# Antibody Fv design against a PemK/MazF family toxin

The target was a type II toxin-antitoxin system PemK/MazF family toxin from Eubacteriales.

Target sequence: MGEKGPGQVMLSEHPYLSLSIRKLTNTIKRNGTNYKPGDIVIAKISFSEANSGNAKVRPVLVISTESHNKNRNDLVVLKISSKSISDARWEIVIRDAKQTGLKIPSKIVCDGVKTVCKEDVRFIGRLDRLTLKKVKKNLENLLFGD

Starting Fv, with each chain numbered sequentially: VH: QVQLKQSDAELVKPGASVKISCKASGYTSKKQGVHWVKQKPEQGLDWIGYINFKNGDTKYNEKFKDKVTLTADKSSSTASMHLNSLTSEDSAVYFCKRDYSIKEYWGQGTTLTVSS VL: DILMTQSHKFMSTSVGDRVSITCKASQDVDGDLAWYQQKPGRSPKVLIYSLNYNDTGVPDRFTGSGSGTDFTLTISNVQSEDLTDYFCQQYEKLPLTFGVGTKLELK

A model of the two together, with the target as the first chain:
């Protein structure tokens, strides 16, 4: 909800606005089940099957396409970390965190590719468009460069 | 709705063995494991170990490795914890816990009293 | 093993107050920290995962903070139902370890 403008009072329309807001809020919650590239979710990530009792609950960035996500039970994701955990070439600082749902300064770890079960995630926000473009270019270089 | 039901409270004598069970009902994730936790008053919570339903693999906290054996029966959706050579130090409430996504499901707890 | 220390077993507060419960790990847990609430005779209930992400349905008056080894659970506008036990837990390394808990009591 942005800042209110200097407009007139519209009380007769506000009762129906409350209903529309609830529907929009429900649509946002349901959008958490139709994932898109750029979505940020909390996910349970196992780093090793041998250590399955030590799965981590962490924010991750969805990078798989909407078509993939709609038709499969899994998502392809990148790790998000507050620390440098890889080569700096593959880490992208999130400078605009306003809509991400992230609560601390964070980096996208582009060589931290994982898959997660779609039913094992909770939507918390979206990455800004400029940073997502950087991620896409970084992934192209990682996977198909050199 | 997922529920975990644990076996009833036990009163046993020192030196005996006991089995505490944990049965899942309702919808559950296909890749679940069961954690076991011990709670004594004023001593907090101790993680005992983990067992994977898919392949039966176990991980034990070293302090319980000689006391506890974890088993799982996939067909009945039941995990079991076997405690041997009971002493008064084993008197506690024992919880099972299964993960489903980022949600945790806990059993109601089983009180074990070891008394002569 | 990573030792989790909650230095205060008891804390007194009043309904409407702001209270902070602290937890210290013996080594860096890389944000793999959870906070649990437990009411008498009940099993634990997770409030916060991954340092500062509230579980679904947990009120915004509960907030987690900290970094490295020092962590805080803050309860703003304390409600009567909040006067119970709170544990921190690390899940960075096995064995999973818990703080001994802090009981919030009415002043």
């Amino acid at each position: 909800m942005g800042e209110k403008g200097p407009g007139q009072v519209m009380l007769s329309e506000h009762p129906y606005l409350s209903l529309s807001i609830r529907k929009l809020t429900n649509t946002i919650k349901r959008n958490g089940t139709n994932y898109k590239p750029g979505d940020i979710v909390i996910a349970k990530i196992s780093f090793s099957e041998a250590n399955s009792g030590n799965a981590k609950v962490r924010p991750v960035l969805v990078i798989s396409t909407e078509s993939h996500n709609k038709n499969r039970n899994d998502l392809v994701v990148l790790k998000i970390s507050s620390k440098s955990i890889s080569d700096a070439r593959w880490e992208i600082v999130i400078r605009d965190a306003k809509q991400t749902g992230l609560k601390i300064p964070s980096k996208i770890v582009c060589d931290g590719v994982k898959t997660v079960c779609k039913e094992d995630v909770r939507f918390i926000g979206r990455l800004d468009r400029l940073t997502l473009k950087k991620v896409k270019k970084n992934l192209e270089n990682l996977l198909f460069g050199d | 709705q997922v529920q975990l039901k644990q076996s009833d409270a036990e009163l046993v004598k020192p030196g005996a063995s006991v089995k505490i069970s944990c049965k899942a009902s309702g919808y559950t994730s296909k890749k679940q494991g069961v954690h076991w936790v011990k709670q004594k008053p004023e001593q907090g919570l101790d993680w005992i170990g983990y067992i994977n339903f898919k392949n039966g693999d176990t991980k034990y906290n070293e302090k319980f490795k000689d006391k506890v054996t974890l088993t799982a029966d996939k067909s009945s959706s039941t995990a079991s914890m076997h405690l041997n050579s009971l002493t008064s130090e084993d008197s506690a409430v024992y919880f099972c816990k299964r993960d489903y996504s980022i949600k945790e499901y806990w059993g109601q707890g089983t009180t074990l009293t070891v008394s002569s | 093993d990573i030792l989790m220390t909650q230095s205060h077993k008891f804390m007194s507060t009043s309904v409407g107050d702001r209270v902070s419960i602290t937890c210290k790990a013996s080594q860096d847990v890389d944000g793999d920290l959870a906070w649990y609430q437990q009411k008498p005779g009940r099993s634990p209930k997770v409030l916060i995962y991954s340092l500062n992400y509230n579980d679904t349905g947990v009120p915004d008056r509960f907030t987690g903070s900290g970094s490295g080894t020092d962590f805080t659970l803050t309860i703003s506008n304390v409600q009567s139902e909040d006067l119970t036990d709170y544990f921190c837990q690390q899940y960075e390394k096995l064995p999973l370890t818990f703080g001994v808990g802090t009981k919030l009591e009415l002043k």

All structures here were computed models of the Fv with its target, and the binding outcomes were predicted from them rather than measured.

Candidate 1. Heavy I102L with light N54R ranked higher than the starting design and became the incumbent. In CDR-H3, heavy Ile102 had rested on target Ile42, Ala43, Val57 and Arg122. Leucine, which branches farther from the backbone, kept these contacts and also reached target Asp120 and Val121. Light Arg54 in CDR-L2 made the same backbone hydrogen bond to target Arg122 as the asparagine had. Elsewhere, light Asp30 traded its salt bridge with target Lys83 for hydrogen bonds to Ser81 and Ser82, and CDR-L2 contacts rearranged. Broader leucine packing was a plausible benefit, though neither change was tested alone.

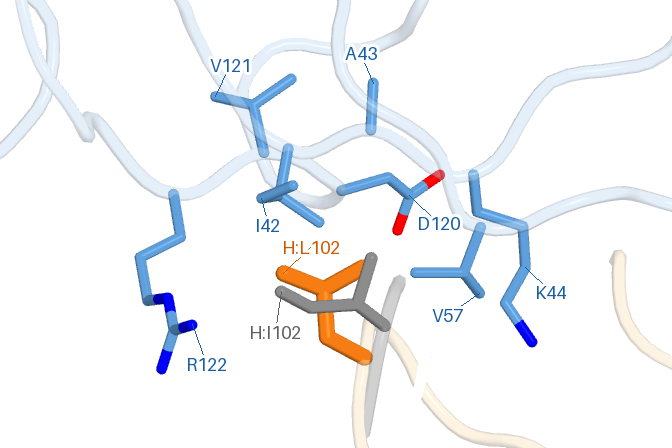
Heavy I102L near target Ile42, Val57, Val121 and Arg122, with the old side chain gray, the new one orange and target residues blue. In every panel, a dashed line is a polar contact in that particular model; only those that persist from model to model count as bonds in the text.

Candidate 2. Light E92D was predicted to be advantageous and was carried forward. In CDR-L3, light Glu92 had made a backbone hydrogen bond and a salt bridge with target Lys56. Aspartate preserved both and added a salt bridge with target Lys83. The charge was unchanged, so the shorter side chain probably placed its carboxylate better between the lysines.

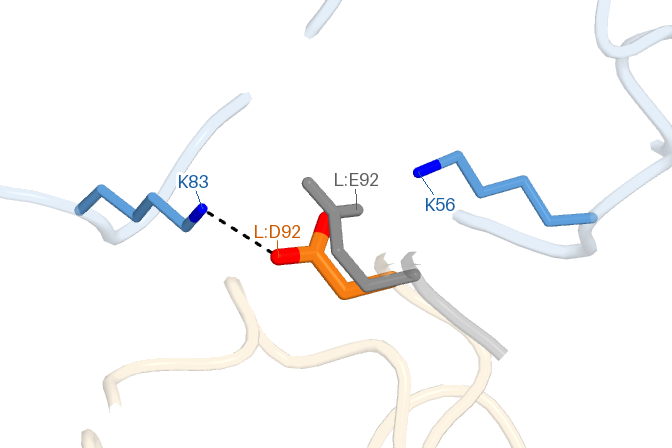
Light E92D with target Lys56 and Lys83.

Candidate 3. Heavy Y50H with light D92A ranked far lower, and the incumbent stayed. Heavy Tyr50 in CDR-H2 had lain against target Gly53 and hydrogen-bonded to its backbone, which the smaller histidine might not reach. Alanine at light 92 removed the charge that paired with target Lys56 and Lys83. The variant could not be placed reliably on the target, and either loss could have been responsible.

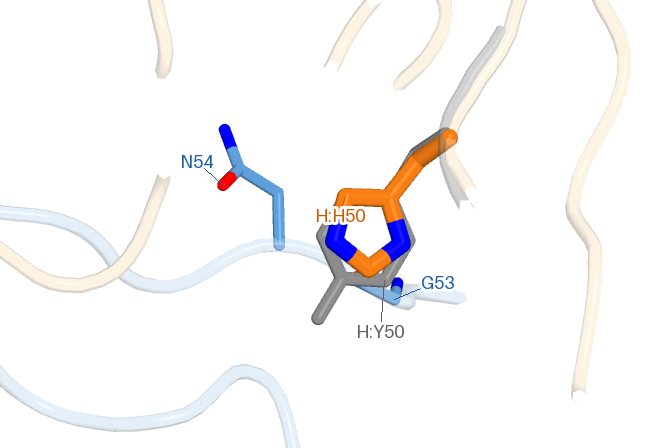
Heavy Y50H near target Gly53 and Asn54, with the variant laid onto the earlier design's pose.

Candidate 4. With light D28E and D30M, predicted affinity was much lower, and both were dropped. In CDR-L1, light Asp28 had simply leaned on target Lys83, whereas light Asp30 had formed a salt bridge with target Arg58 and hydrogen bonds with Ser81, Ser82 and the Lys83 backbone. Methionine has no carboxylate to sustain that network, making it a likelier culprit than the conservative change at 28. The model gave no dependable binding arrangement in which to check this.

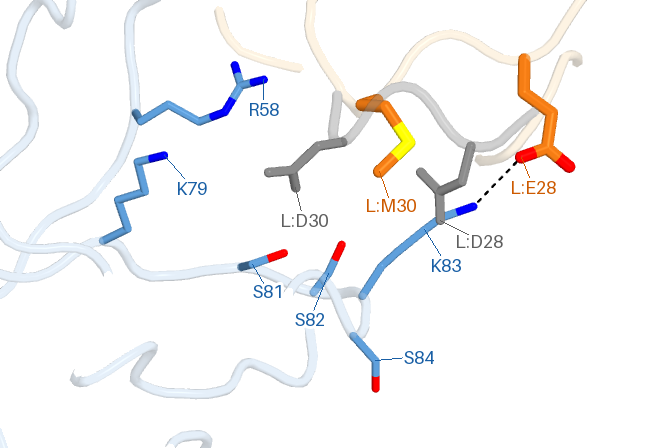
Light D30M and D28E near target Arg58, Ser81, Ser82 and Lys83.

Candidate 5. Light L94H was predicted to be tolerated, ranking about level with the incumbent, and was not adopted. At this stage light Leu94 in CDR-L3 had no consistent contact with the target. Histidine packed against target Asn54 and hydrogen-bonded to it. A new bond on a loop may do little more than replace bonds to water, which could explain the lack of gain.

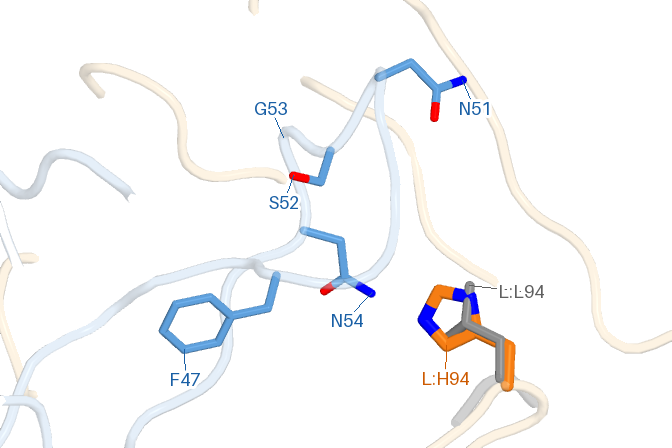
Light L94H beside the target loop from Asn51 to Asn54.

Candidate 6. Light V29I and N52F together were expected to enhance affinity, and this design became the incumbent. Light residue 29 in CDR-L1 only grazed target Lys83, both before and after. In CDR-L2, light Asn52 had packed on target Lys103, and phenylalanine extended this to Ile104, while light Leu51 lost its own contact with Ile104. An aromatic ring suits an isoleucine and the hydrocarbon stem of a lysine, so it may have covered this patch better, although a contribution from Ile29 could not be excluded.

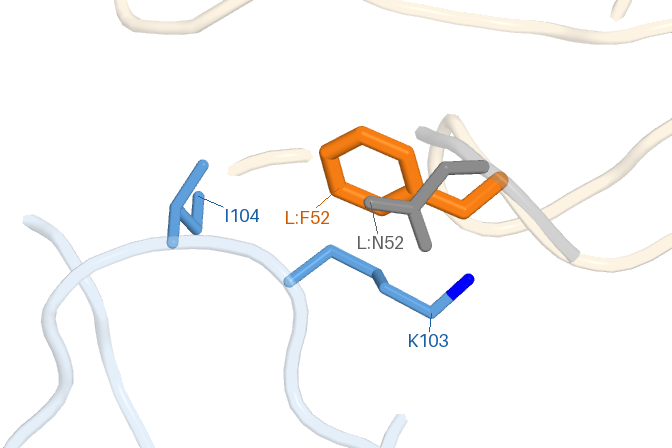
Light N52F with target Lys103 and Ile104.

Candidate 7. Light Y53D with light Y91F was predicted to be severely damaging and was discarded. Light Tyr53 in CDR-L2 had covered target Ile42 and Ile124 and hydrogen-bonded to the Gly101 backbone. Light Tyr91 in CDR-L3 had packed on target Lys56 and bonded to the Val57 backbone. No trustworthy complex emerged for the variant. Aspartate would put a charge against hydrophobic side chains, and phenylalanine would lose the tyrosine hydroxyl, so both changes could have hurt.

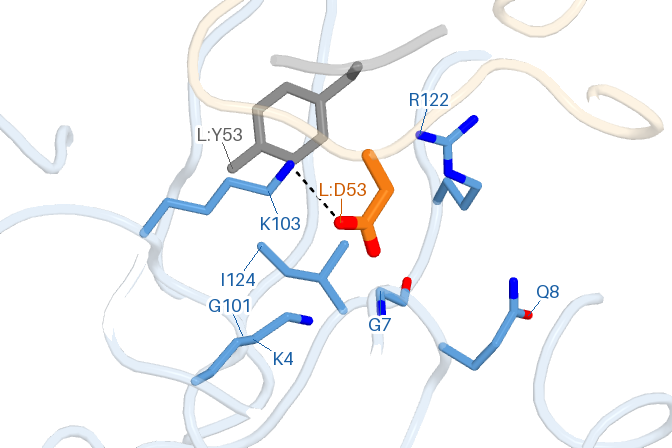
Light Y53D near target Gly101, Lys103, Arg122 and Ile124.

Candidate 8. Predicted affinity was higher with heavy K31W and S101Q, and both were kept. Heavy Lys31 in CDR-H1 had made no lasting contact, but tryptophan spread across target Lys44, Ile45, Ser46, Ala55 and Asp120 and hydrogen-bonded to Asp120. In CDR-H3, heavy Gln101 retained the serine's backbone bond to target Lys44, while packing on Glu119 replaced a bond to that residue's backbone. Heavy Leu102 and Lys103 also gained contacts with target Lys44. The large indole, which offers both a flat surface and a hydrogen-bond donor, seemed the likelier source of the gain, but it was not isolated.

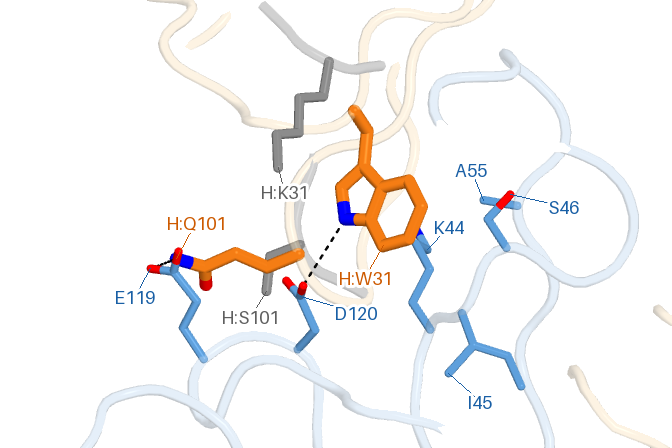
Heavy K31W and S101Q near target Lys44, Ile45, Ser46, Ala55, Glu119 and Asp120, with the old binder laid onto the new pose.

Candidate 9. Heavy K103T left predicted affinity essentially unchanged, so the incumbent remained. This CDR-H3 residue hydrogen-bonded to target Lys44 through its own backbone, and threonine did so just as lysine had. The side chain's length and charge apparently mattered little.

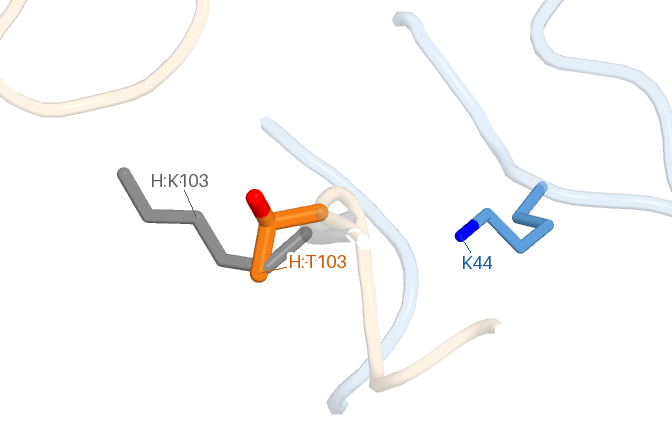
Heavy K103T with target Lys44.

Candidate 10. Heavy W31R with heavy Q101K ranked lower and was set aside. Heavy Arg31 formed salt bridges with target Glu119 and Asp120 and touched Cys117, but gave up the tryptophan's packing on Lys44, Ile45, Ser46 and Ala55. Heavy Lys101 still lay against target Glu119, without the backbone bond to Lys44. The salt bridge from heavy Lys30 to target Asp120 also disappeared, as did bonds from heavy His35 and Lys103. Matching the nearby acids with positive charge did not appear to repay the lost packing and bonds.

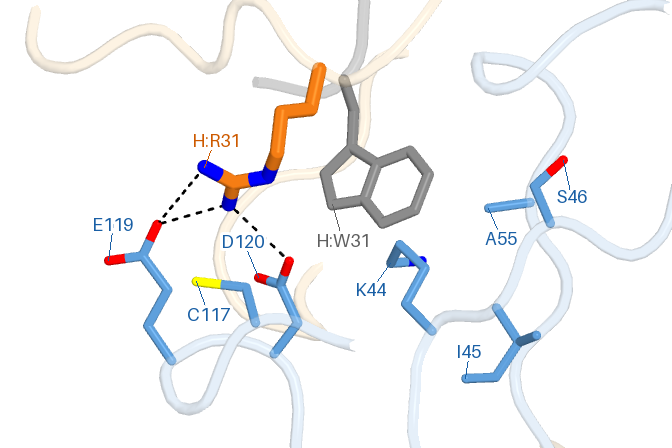
Heavy W31R near target Lys44, Ile45, Ser46, Cys117, Glu119 and Asp120.

Candidate 11. Heavy N52D was expected to reduce affinity and was not retained. Heavy Asn52 in CDR-H2 had only brushed target Asn51, Ser52 and Gly53, and aspartate brushed Ser52 alone. However, the Fv shifted on the target: heavy Trp31 lost Ile45 and Ser46, and heavy Lys30 lost its salt bridge with Asp120, while light Asp92 gained a backbone bond to Asn54. The cost probably came through this movement, though the contacts did not show why the new charge caused it.

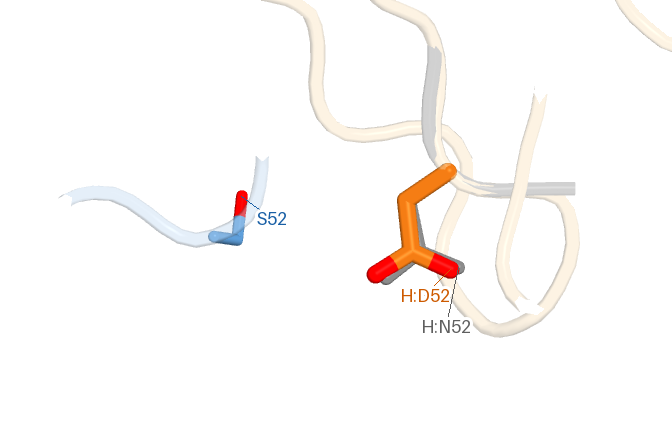
Heavy N52D beside target Ser52, with the old binder laid onto the new pose.

Candidate 12. Heavy G33N with heavy K103T ranked about the same as the incumbent, which stayed in place. Heavy Gly33 in CDR-H1 had hardly met target Gly53. Asparagine hydrogen-bonded to the Gly53 backbone, but heavy His35 lost its bond to that same backbone. Heavy Thr103 again kept the backbone bond to target Lys44. One bonding partner seemed merely to have replaced another.

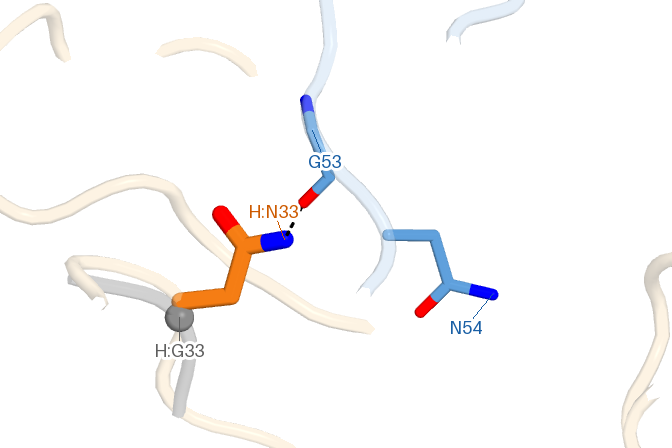
Heavy G33N near target Gly53 and Asn54.

Candidate 13. For heavy L102N with light S50V, predicted affinity was far lower, and neither was kept. Heavy Leu102 had nestled among target Ala43, Lys44, Val57, Asp120, Val121 and Arg122, whereas asparagine only skimmed Lys44, Glu119 and Asp120. In CDR-L2, light Val50 packed on target Ile42, Val57 and Pro59, where serine had made only faint contact. Heavy Lys30, Trp31 and His35 also lost interactions. Withdrawing a nonpolar side chain from its largely hydrophobic seat probably outweighed anything the valine added.

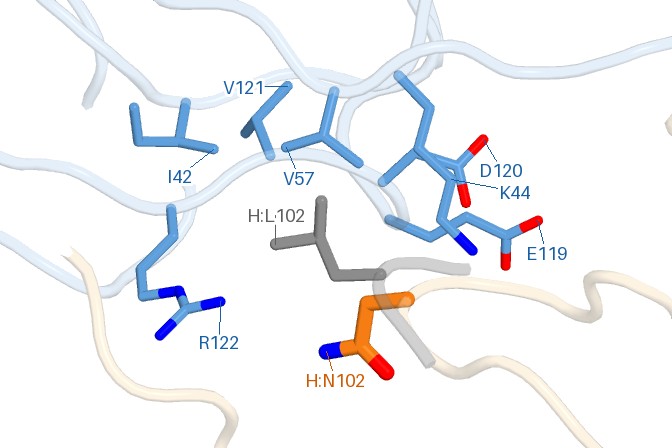
Heavy L102N near target Ile42, Lys44, Val57, Asp120, Val121 and Arg122.

Candidate 14. Heavy F53L was predicted to be tolerated, with no clear gain or loss, and the incumbent was retained. Neither phenylalanine nor leucine at this CDR-H2 position made a stable contact with the target, consistent with a site outside the interface.

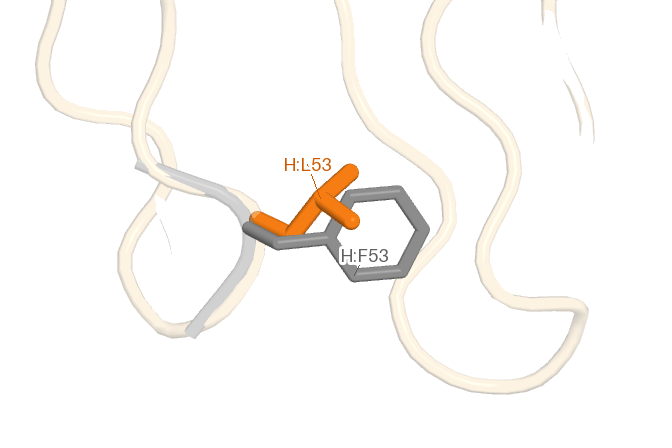
Heavy F53L, with no target residue close enough to be drawn.

Candidate 15. Heavy L102E with light S50T was expected to reduce affinity sharply and was discarded. The variant had no reliable modeled position on the target. Glutamate would bring a negative charge to the leucine's seat by target Ala43, Val57 and Val121, close to the acidic Asp120. Light Ser50 had only lightly touched target Val57, Arg58 and Pro59. Together with candidate 13, this suggested that heavy 102 should stay nonpolar, although both candidates also put a beta-branched residue at light 50, which may have contributed.

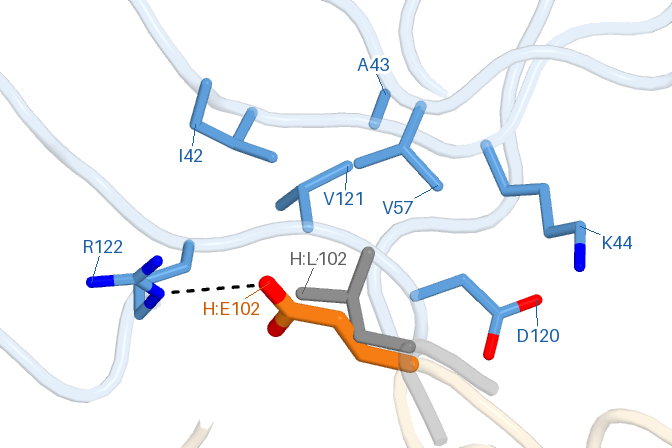
Heavy L102E near target Ala43, Val57, Asp120, Val121 and Arg122.

Candidate 16. Heavy D99Y with light D30N ranked far below the incumbent and was dropped. Heavy Asp99 in CDR-H3 had formed a salt bridge with target Lys44, while tyrosine only packed on Met1, Lys44 and Ala55. Light Asn30 kept its backbone bond to target Arg58 but lost the salt bridge and the contacts with Ser81, Ser82 and Lys83. The Fv moved, gaining some light-chain contacts as heavy Trp31 left target Lys44 and Ile45. Both changes removed an acid from a basic partner, the probable cause of the decline, but their effects could not be separated.

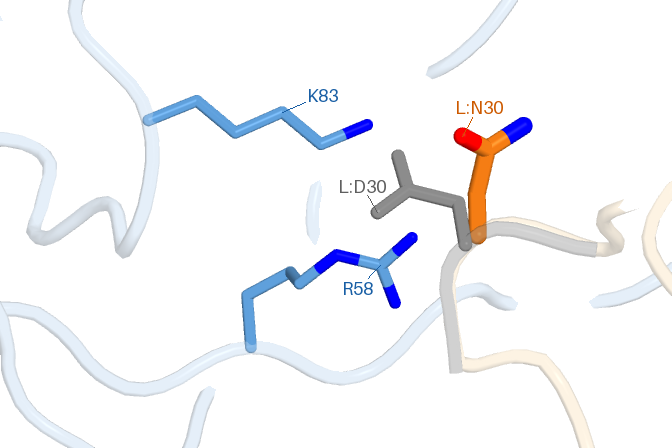
Light D30N near target Arg58 and Lys83, with the old binder laid onto the new pose.

The best design overall was candidate 8, which carried heavy K31W, S101Q and I102L and light V29I, N52F, N54R and E92D. It ranked far higher than the starting design, and its interface was predicted with confidence.

Final sequence: VH: QVQLKQSDAELVKPGASVKISCKASGYTSKWQGVHWVKQKPEQGLDWIGYINFKNGDTKYNEKFKDKVTLTADKSSSTASMHLNSLTSEDSAVYFCKRDYQLKEYWGQGTTLTVSS VL: DILMTQSHKFMSTSVGDRVSITCKASQDIDGDLAWYQQKPGRSPKVLIYSLFYRDTGVPDRFTGSGSGTDFTLTISNVQSEDLTDYFCQQYDKLPLTFGVGTKLELK

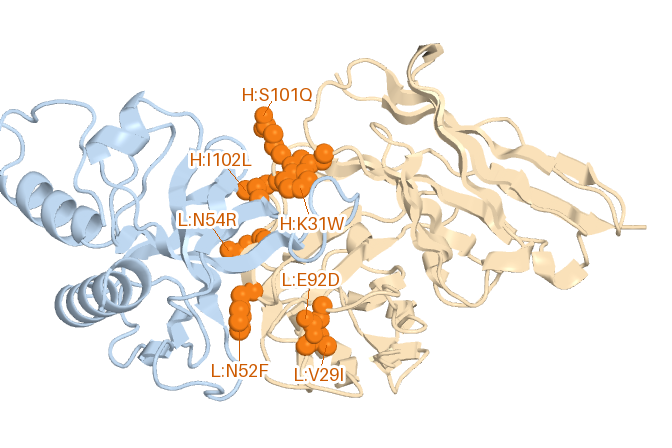
The whole final complex, with the target pale blue, the binder pale orange and the side chains that differ from the start shown as orange spheres.

The predictions favored a binder that met this target's basic residues with acids. Aspartates at light 30, 32 and 92 served target Lys56, Arg58 and Lys83, with light Asp30 also bonding to Ser81 and Ser82, and heavy Asp99 paired with target Lys44. At light 92, aspartate was preferred to glutamate.

Beside these charges, the models favored nonpolar and aromatic side chains: leucine at heavy 102 against target Ala43, Val57 and Val121, tryptophan at heavy 31 across Lys44 to Ser46, and phenylalanine at light 52 on Lys103 and Ile104. Tyrosines at light 49, 53 and 91 and heavy 50 completed the interface, with light Tyr53 covering target Ile42 and Ile124. Much of this evidence came from paired changes, so individual contributions remained inferences.

The predictions argued against neutralizing the aspartates at light 30, light 92 or heavy 99, placing polar residues at heavy 102, or replacing heavy Trp31 or light Tyr53 with charged ones. An acid at heavy 52 was also disfavored. Heavy 53 and 103 and light 94 accepted the changes tried, and new hydrogen bonds to target Gly53 or Asn54 brought no predicted gain.